# Nanobody binding to a DUF2158 domain-containing protein

Target, a DUF2158 domain-containing protein: MIKDKEYLATLSQKPTRATDFKVGDKVTFTNDNGVVFTGLKVIGFSTAPFNGRFIHLDTDCYWMPKRPDQLTLEQ

Starting nanobody, numbered sequentially: QVQLQESGGGLVQAGGSLRLSCAASGRTDSIFSMAWFRQTPGKEREFVAAINLYYGSTLYADSVKGRLTISRGNAKNTVSLQMNVLKPDDTAVYYCAAGVDYSKRESAYWGQGTQVTVSS

Predicted starting complex, target first:
Amino acid sequence: MIKDKEYLATLSQKPTRATDFKVGDKVTFTNDNGVVFTGLKVIGFSTAPFNGRFIHLDTDCYWMPKRPDQLTLEQ
Amino acid sequence: QVQLQESGGGLVQAGGSLRLSCAASGRTDSIFSMAWFRQTPGKEREFVAAINLYYGSTLYADSVKGRLTISRGNAKNTVSLQMNVLKPDDTAVYYCAAGVDYSKRESAYWGQGTQVTVSS
């Protein structure tokens, strides 16, 4: 995943919109179809949010940010 | 499995235009996003543009805003990259990517790339 390093460098390490999530948080993501993805990690924040999506996760589809309301902190 | 085929690359003079296309085949029913990345010799692959196929929302790298446009193609699971006012710095192999949302971590699939060369 070498390409992840260069892309990650383009993301903000601090929230770009109001949120309690931070880089390194372990999260559960539920997509718009109700599919649940567990064990994910917040890797950064988009400087250009779209449709309320600005939180990037460590999925293989890392270029698509998520909304805060799709995420739940994991213990 | 998803297979991606890029097309439309070639040689063009600076200031010119090209339109790239990417078609997905195979198990395409869960593709929710397609994207373009590019790689120049001696550098790492960089993000260019992405689209959410469900909503049509788009996302662009700052370096290409206003010149390159990603859009849905006429065929299902096809995207285009309209490239205008091309510069020599846009010379790269352009890769199509597709994101699918049926896997544990959202999986990505990548095409083999198409060369775009912009001469001065």

All structures and outcomes here are model predictions, untested by experiment.

## CDR1, CDR2 and the long CDR3 loop

Problem: Binder F32 rests against target C61 and M64. What is your best estimate: does F32L strengthen, weaken or preserve binding?

Solution: It weakens binding, by this estimate. Leucine keeps M64 but loses C61, and binder Y55 leaves target D32. The broader aromatic ring probably covers this patch better. The starting design remains the parent for the next variant.

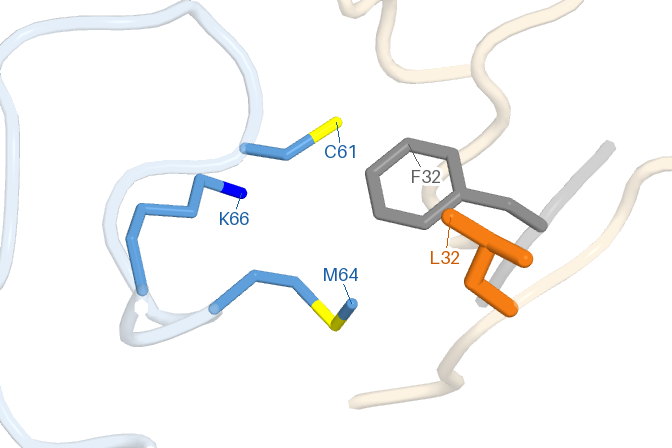
F32L near target C61, M64 and K66, with the old side chain gray, the new one orange and target residues blue. The close-ups each come from a single predicted structure, whose polar contacts are dashed; the text goes by what most predictions agree on, which may be fewer bonds.

Problem: Besides F32, the binder uses R105 to form a salt bridge with target D58, and A108 to touch target D60 and W63. With F32Q, R105F and A108R together, would predicted binding get stronger?

Solution: No, it would weaken greatly. No reliable pose emerges. Losing the salt bridge or crowding W63 could contribute, but the substitutions cannot be judged separately.

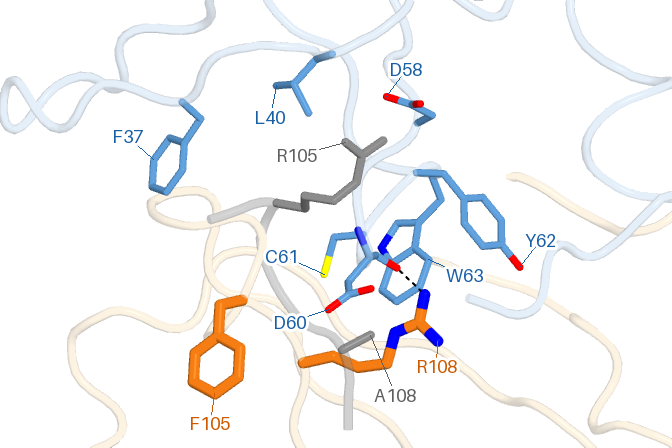
A108R and R105F with target L40, D58, D60 and W63.

Problem: Binder L59 touches target F50, and V100 has no steady partner. Binder E106 lies against target F37, T59 and C61 and pairs with K66. Is the L59T, V100D, E106L variant predicted to bind more strongly?

Solution: Yes, far more strongly, and it becomes the parent. The pose shifts: binder T59 meets target T10, D100 grazes target M64, and binder F32 trades target C61 for F50 and R53. L106 nestles among target F29, F37, L40 and T59. That largely nonpolar patch plausibly suits leucine better than a charged glutamate, though no single substitution can take the credit.

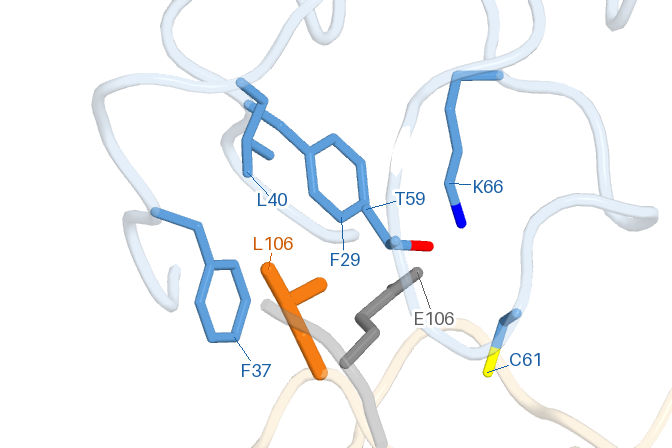
E106L among target F29, F37, L40 and T59.

Problem: Binder S57 now has no steady contact, while A98 and D100 only brush target W63 and M64, respectively. S57A, A98M and D100E together: good idea or bad idea for binding?

Solution: Bad idea; predicted binding drops sharply, with no dependable pose. The larger side chains may disturb CDR3, but the parent's sparse contacts here do not settle the cause.

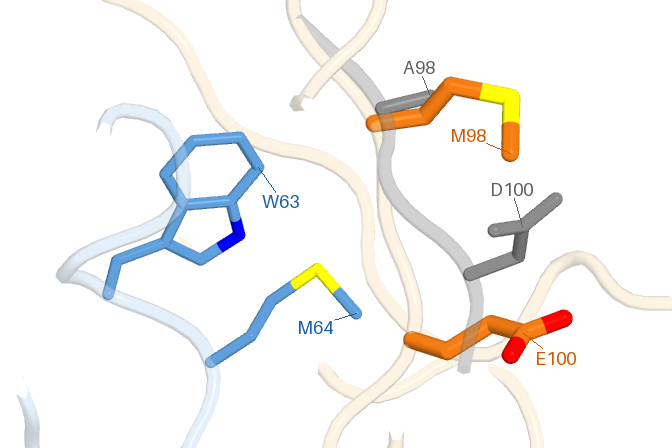
D100E and A98M near target W63 and M64, overlaid on the parent's pose.

## The polar patch around target D32 and R53

Problem: Binder D101 forms a salt bridge with target R53 and hydrogen-bonds to Q70. It also pairs backbones with target D32, whose negative charge lies near its own. Would you estimate that D101G strengthens, weakens or preserves binding?

Solution: It weakens binding greatly, by this estimate, and the pose becomes uncertain. Glycine removes the charge repulsion, but also every side-chain interaction, and it probably loosens the loop.

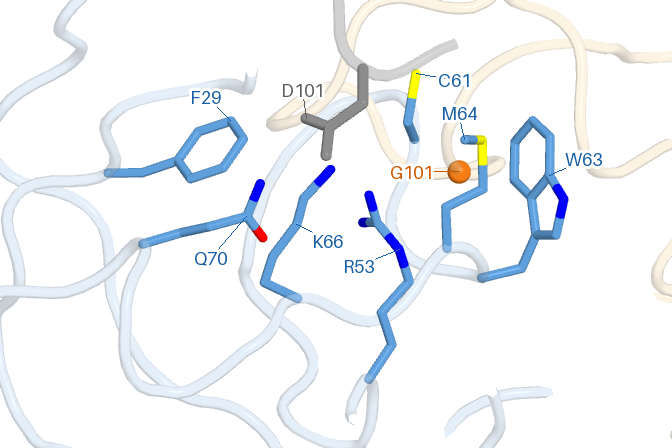
D101G near target R53, K66 and Q70, overlaid on the parent's pose.

Problem: Binder F32 covers target F50, R53 and M64, D101 sits in the polar patch, and R105 now only skims target F37. If the binder carried F32S, D101Y and R105P, would predicted binding get stronger?

Solution: No, it would be much weaker. S32 scarcely reaches M64, Y101 leans on R53 and M64 without aspartate's polar bonds, and P105 still skims F37. Losses at both 32 and 101 are plausible causes.

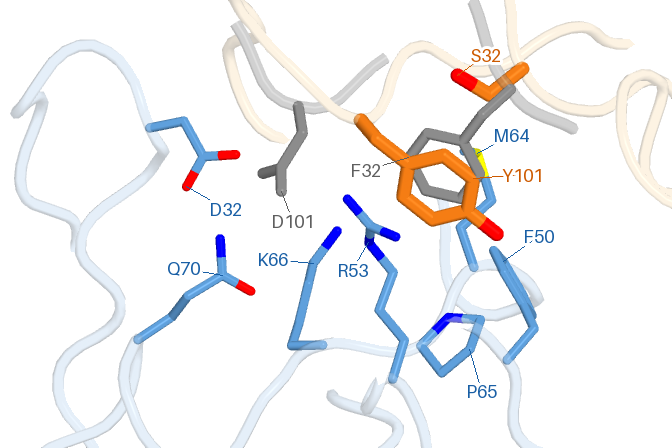
D101Y and F32S with target D32, F50, R53 and M64.

## Around target W63

Problem: Binder S33 hydrogen-bonds to target W63 and touches M64. Is the S33L variant a stronger binder in the model?

Solution: No, it is weaker. Leucine touches target F50, W63 and M64 but loses the hydrogen bond, while binder F32 and Y55 lose F50. The added bulk seems to displace useful neighbors.

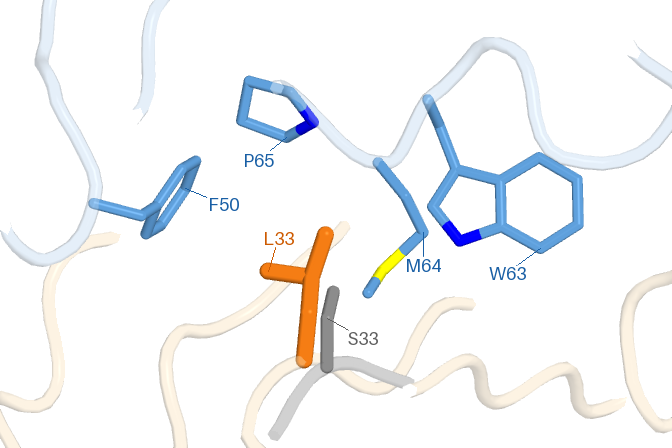
S33L beside target F50, W63 and M64.

Problem: Binder A108 sits against target W63, and its backbone hydrogen-bonds to target D60. Is A108V a good or bad idea for binding?

Solution: A bad one; predicted affinity falls steeply. Valine touches D60, C61 and W63, yet both its backbone and binder W110 lose their hydrogen bonds to D60. A branched side chain probably keeps the loop from lying close enough.

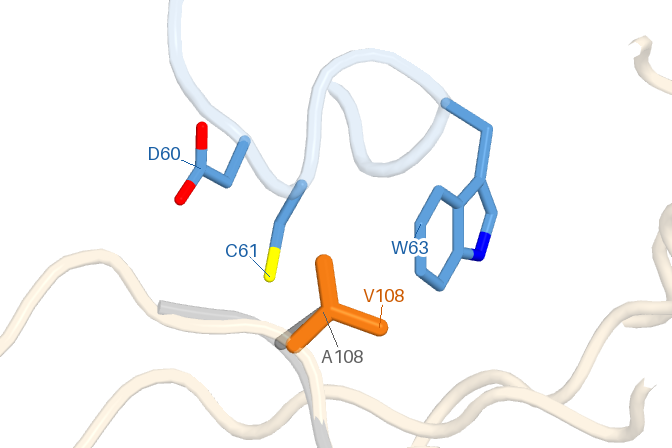
A108V against target D60, C61 and W63.

Problem: The parent keeps A108 beside target D60 and W63. By your best estimate, does A108H strengthen, weaken or preserve binding?

Solution: It weakens binding severely, by this estimate, leaving no trustworthy pose. Together with valine, this suggests there is little room for more than alanine's methyl group.

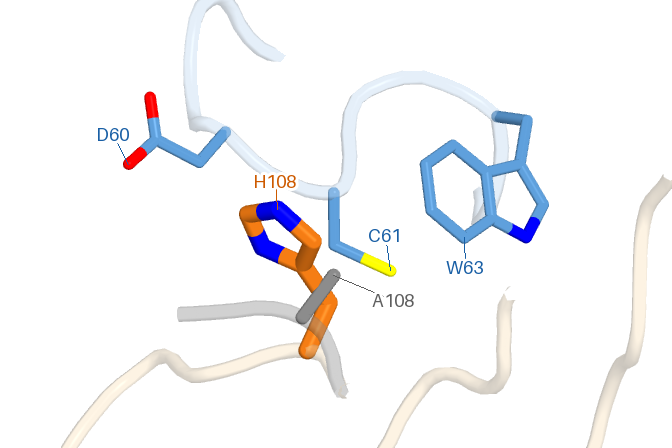
A108H near target D60, C61 and W63.

## CDR3 and the edges of the interface

Problem: Binder D101 reaches target D32, R53 and Q70. With D101S, would predicted binding get stronger?

Solution: No, it would weaken greatly. Serine makes only glancing contact with target N31 and D32. Polarity alone is apparently insufficient when the side chain is this short.

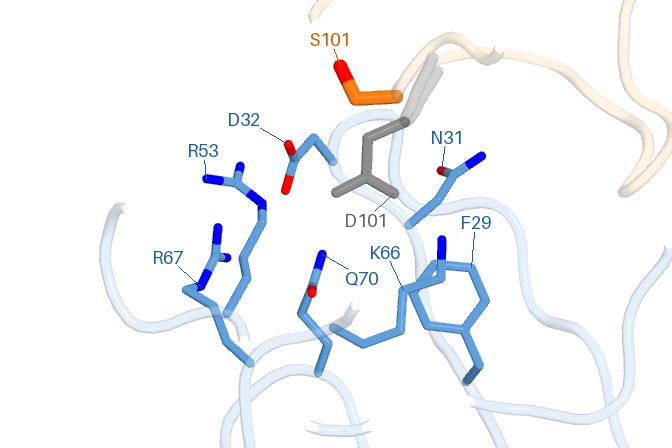
D101S with target N31, D32, R53 and Q70.

Problem: Binder R105 makes only marginal contact with target F37. Is the R105T variant predicted to be a stronger binder?

Solution: Yes, stronger, and it becomes the parent. Threonine's contact with F37 is just as marginal, so the contacts do not explain the gain. Shedding a long, flexible side chain with no charged partner may help.

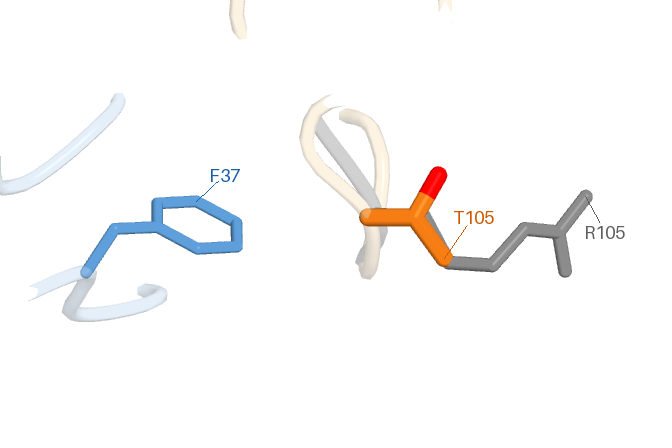
R105T beside target F37.

Problem: Binder T59, in CDR2, rests on T10 in a target helix. T59N: good idea or bad idea?

Solution: Bad idea; predicted binding drops. Asparagine hydrogen-bonds to T10, but binder S63 loses its hydrogen bond to target E6. Threonine's compact shape may seat this edge better.

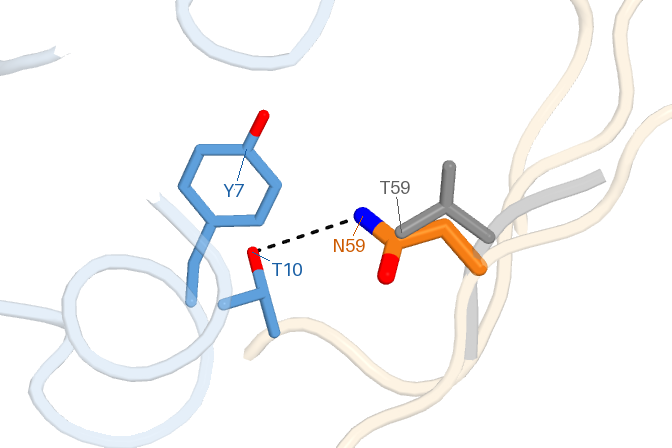
T59N with target Y7 and T10.

Problem: Binder A97 lies against target W63, A98 grazes it, and L106 occupies the patch of target F29, F37, L40 and T59. Would you expect A97I, A98F and L106M together to strengthen, weaken or preserve binding?

Solution: They are expected to weaken it greatly, and no convincing pose appears. Crowding near W63 is plausible, though methionine's share of the loss is unknown.

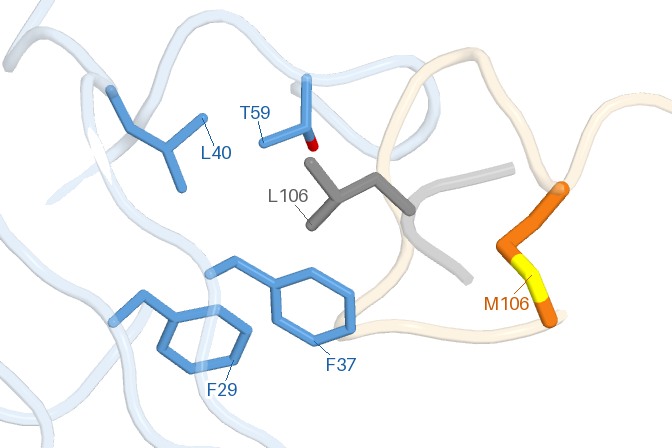
L106M among target F29, F37, L40 and T59, overlaid on the parent's pose.

Problem: In this parent, binder D101 forms salt bridges with target R53 and K66 and hydrogen-bonds to Q70, while lying near negatively charged target D32. If the binder carried D101N, would predicted binding get stronger?

Solution: Yes, it would, and this variant becomes the parent. Asparagine gives up the salt bridges and Q70, keeps the backbone-mediated bonds to target N31 and D32, and adds a hydrogen bond to D32. It likely turns a repulsive neighbor into a partner while preserving aspartate's size, which glycine and serine do not.

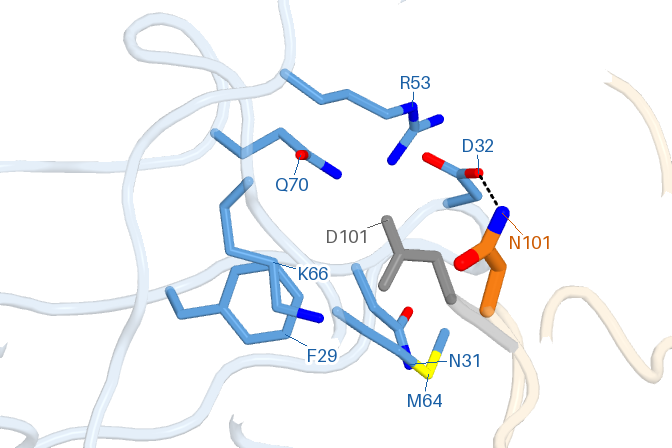
D101N with target N31, D32, R53 and K66.

## Target F50, N51 and the N31 to N33 turn

Problem: Binder Y55 lies against target F50 and N51 and hydrogen-bonds to N51. Y102 touches target D32 and N33, and S107 brushes target D60 and C61. Is the Y55D, Y102W, S107T variant a stronger binder in the model?

Solution: No, it is far weaker. D55 loses N51, W102 loses D32, and T107 changes little. Binder N101 also loses hydrogen bonds to target N31 and D32. Disruption at either former tyrosine site could contribute.

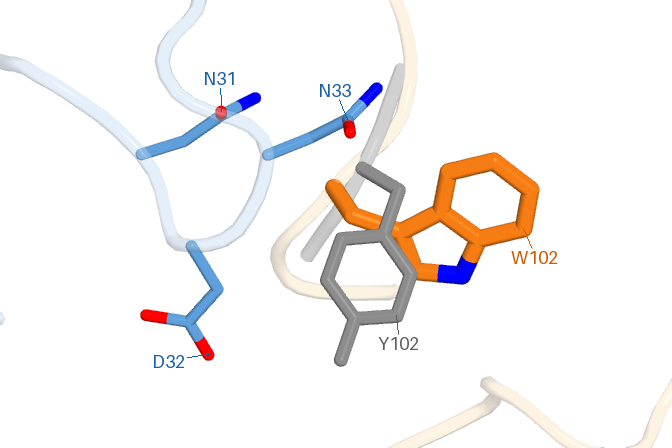
Y102W beside target N31, D32 and N33.

Problem: Binder Y55 spans target F50 and N51, N101 hydrogen-bonds to target N31 and D32, and T105 skims target F37. Are Y55K, N101L and T105I together a good or bad idea?

Solution: A bad idea; predicted binding plunges and no credible pose results. Leucine's side chain cannot hydrogen-bond and lysine lacks a ring, but neither effect is isolated here.

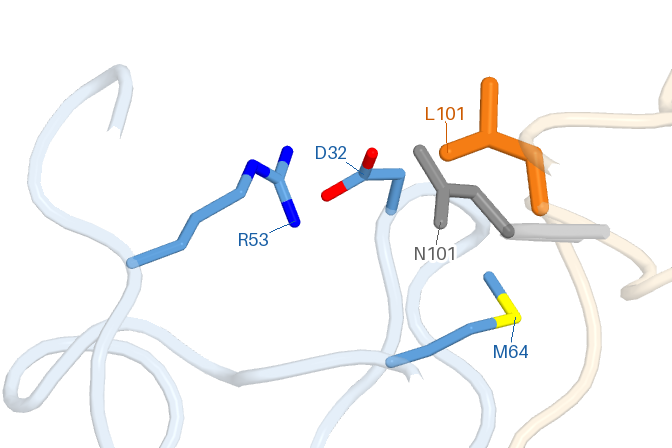
N101L near target D32, R53 and M64, overlaid on the parent's pose.

Problem: Binder Y55 offers both a ring and a hydroxyl to target F50 and N51. What is your estimate for Y55I: stronger, weaker or unchanged binding?

Solution: Weaker, by this estimate. Isoleucine keeps F50 but loses N51, and binder Y54 replaces S57 against F50. Tyrosine probably works better because it serves both an aromatic and a polar partner.

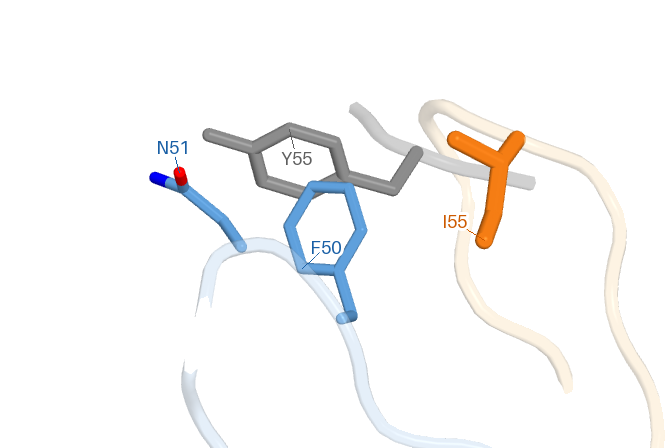
Y55I with target F50 and N51.

## Small side chains facing target W63 and N31

Problem: Binder A35 sits against target W63. With A35V, would predicted binding get stronger?

Solution: No, it would weaken considerably. Valine still touches W63, but binder S33 loses its hydrogen bond to W63 and its contact with M64. The extra methyl groups probably push the tryptophan out of its snug position.

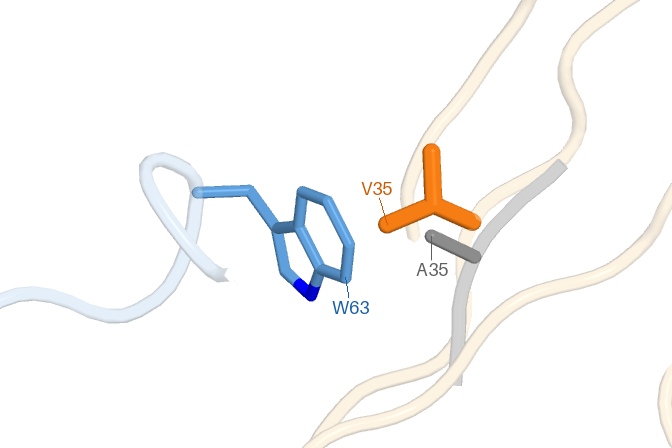
A35V against target W63.

Problem: Binder S103 makes a backbone hydrogen bond to target N31. Is the S103G variant predicted to be a stronger binder?

Solution: No, it binds about as well in the model, and the parent stays. Glycine keeps that bond, suggesting the serine side chain matters little. Losses elsewhere, including binder W110's bond to target D60, have no evident net cost.

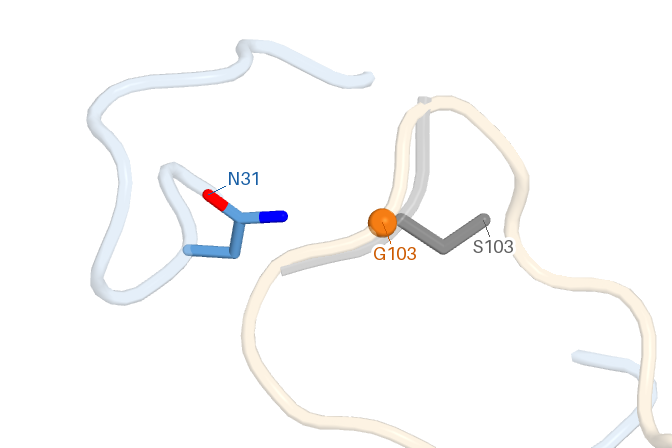
S103G beside target N31.

## What the target wants from a binder

The best design carries L59T, V100D, D101N, R105T and E106L. It is predicted to bind far better than the starting design, and its interface is modelled with confidence.

Final sequence: QVQLQESGGGLVQAGGSLRLSCAASGRTDSIFSMAWFRQTPGKEREFVAAINLYYGSTTYADSVKGRLTISRGNAKNTVSLQMNVLKPDDTAVYYCAAGDNYSKTLSAYWGQGTQVTVSS

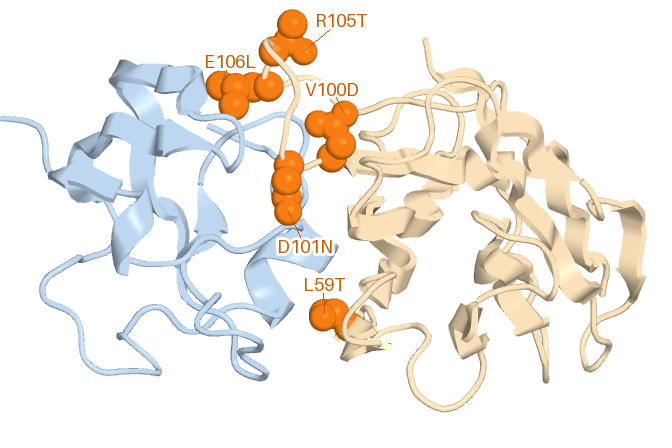
The final complex, with the target pale blue, the binder pale orange and side chains that differ from the start as orange spheres.

The predictions favor a close fit around target W63, lined by binder S33, A35, F37, A50, A97 and A108. Keep 33, 35 and 108 small: enlarging any one of them lowers predicted affinity, even when it adds contacts.

They also favor binder F32 against target F50, R53 and M64, and binder Y55 bridging target F50 and N51. Leucine at 106 fits the nonpolar patch of target F29, F37 and L40, although it arrives only in combination with other substitutions.

At binder 101, the favored residue is asparagine, which is neutral and can hydrogen-bond to target D32. Threonine is preferred to arginine at 105 and to asparagine at 59, while 103 tolerates glycine. The predictions argue against shrinking 101, removing the rings at 32 and 55, and adding bulk around target W63.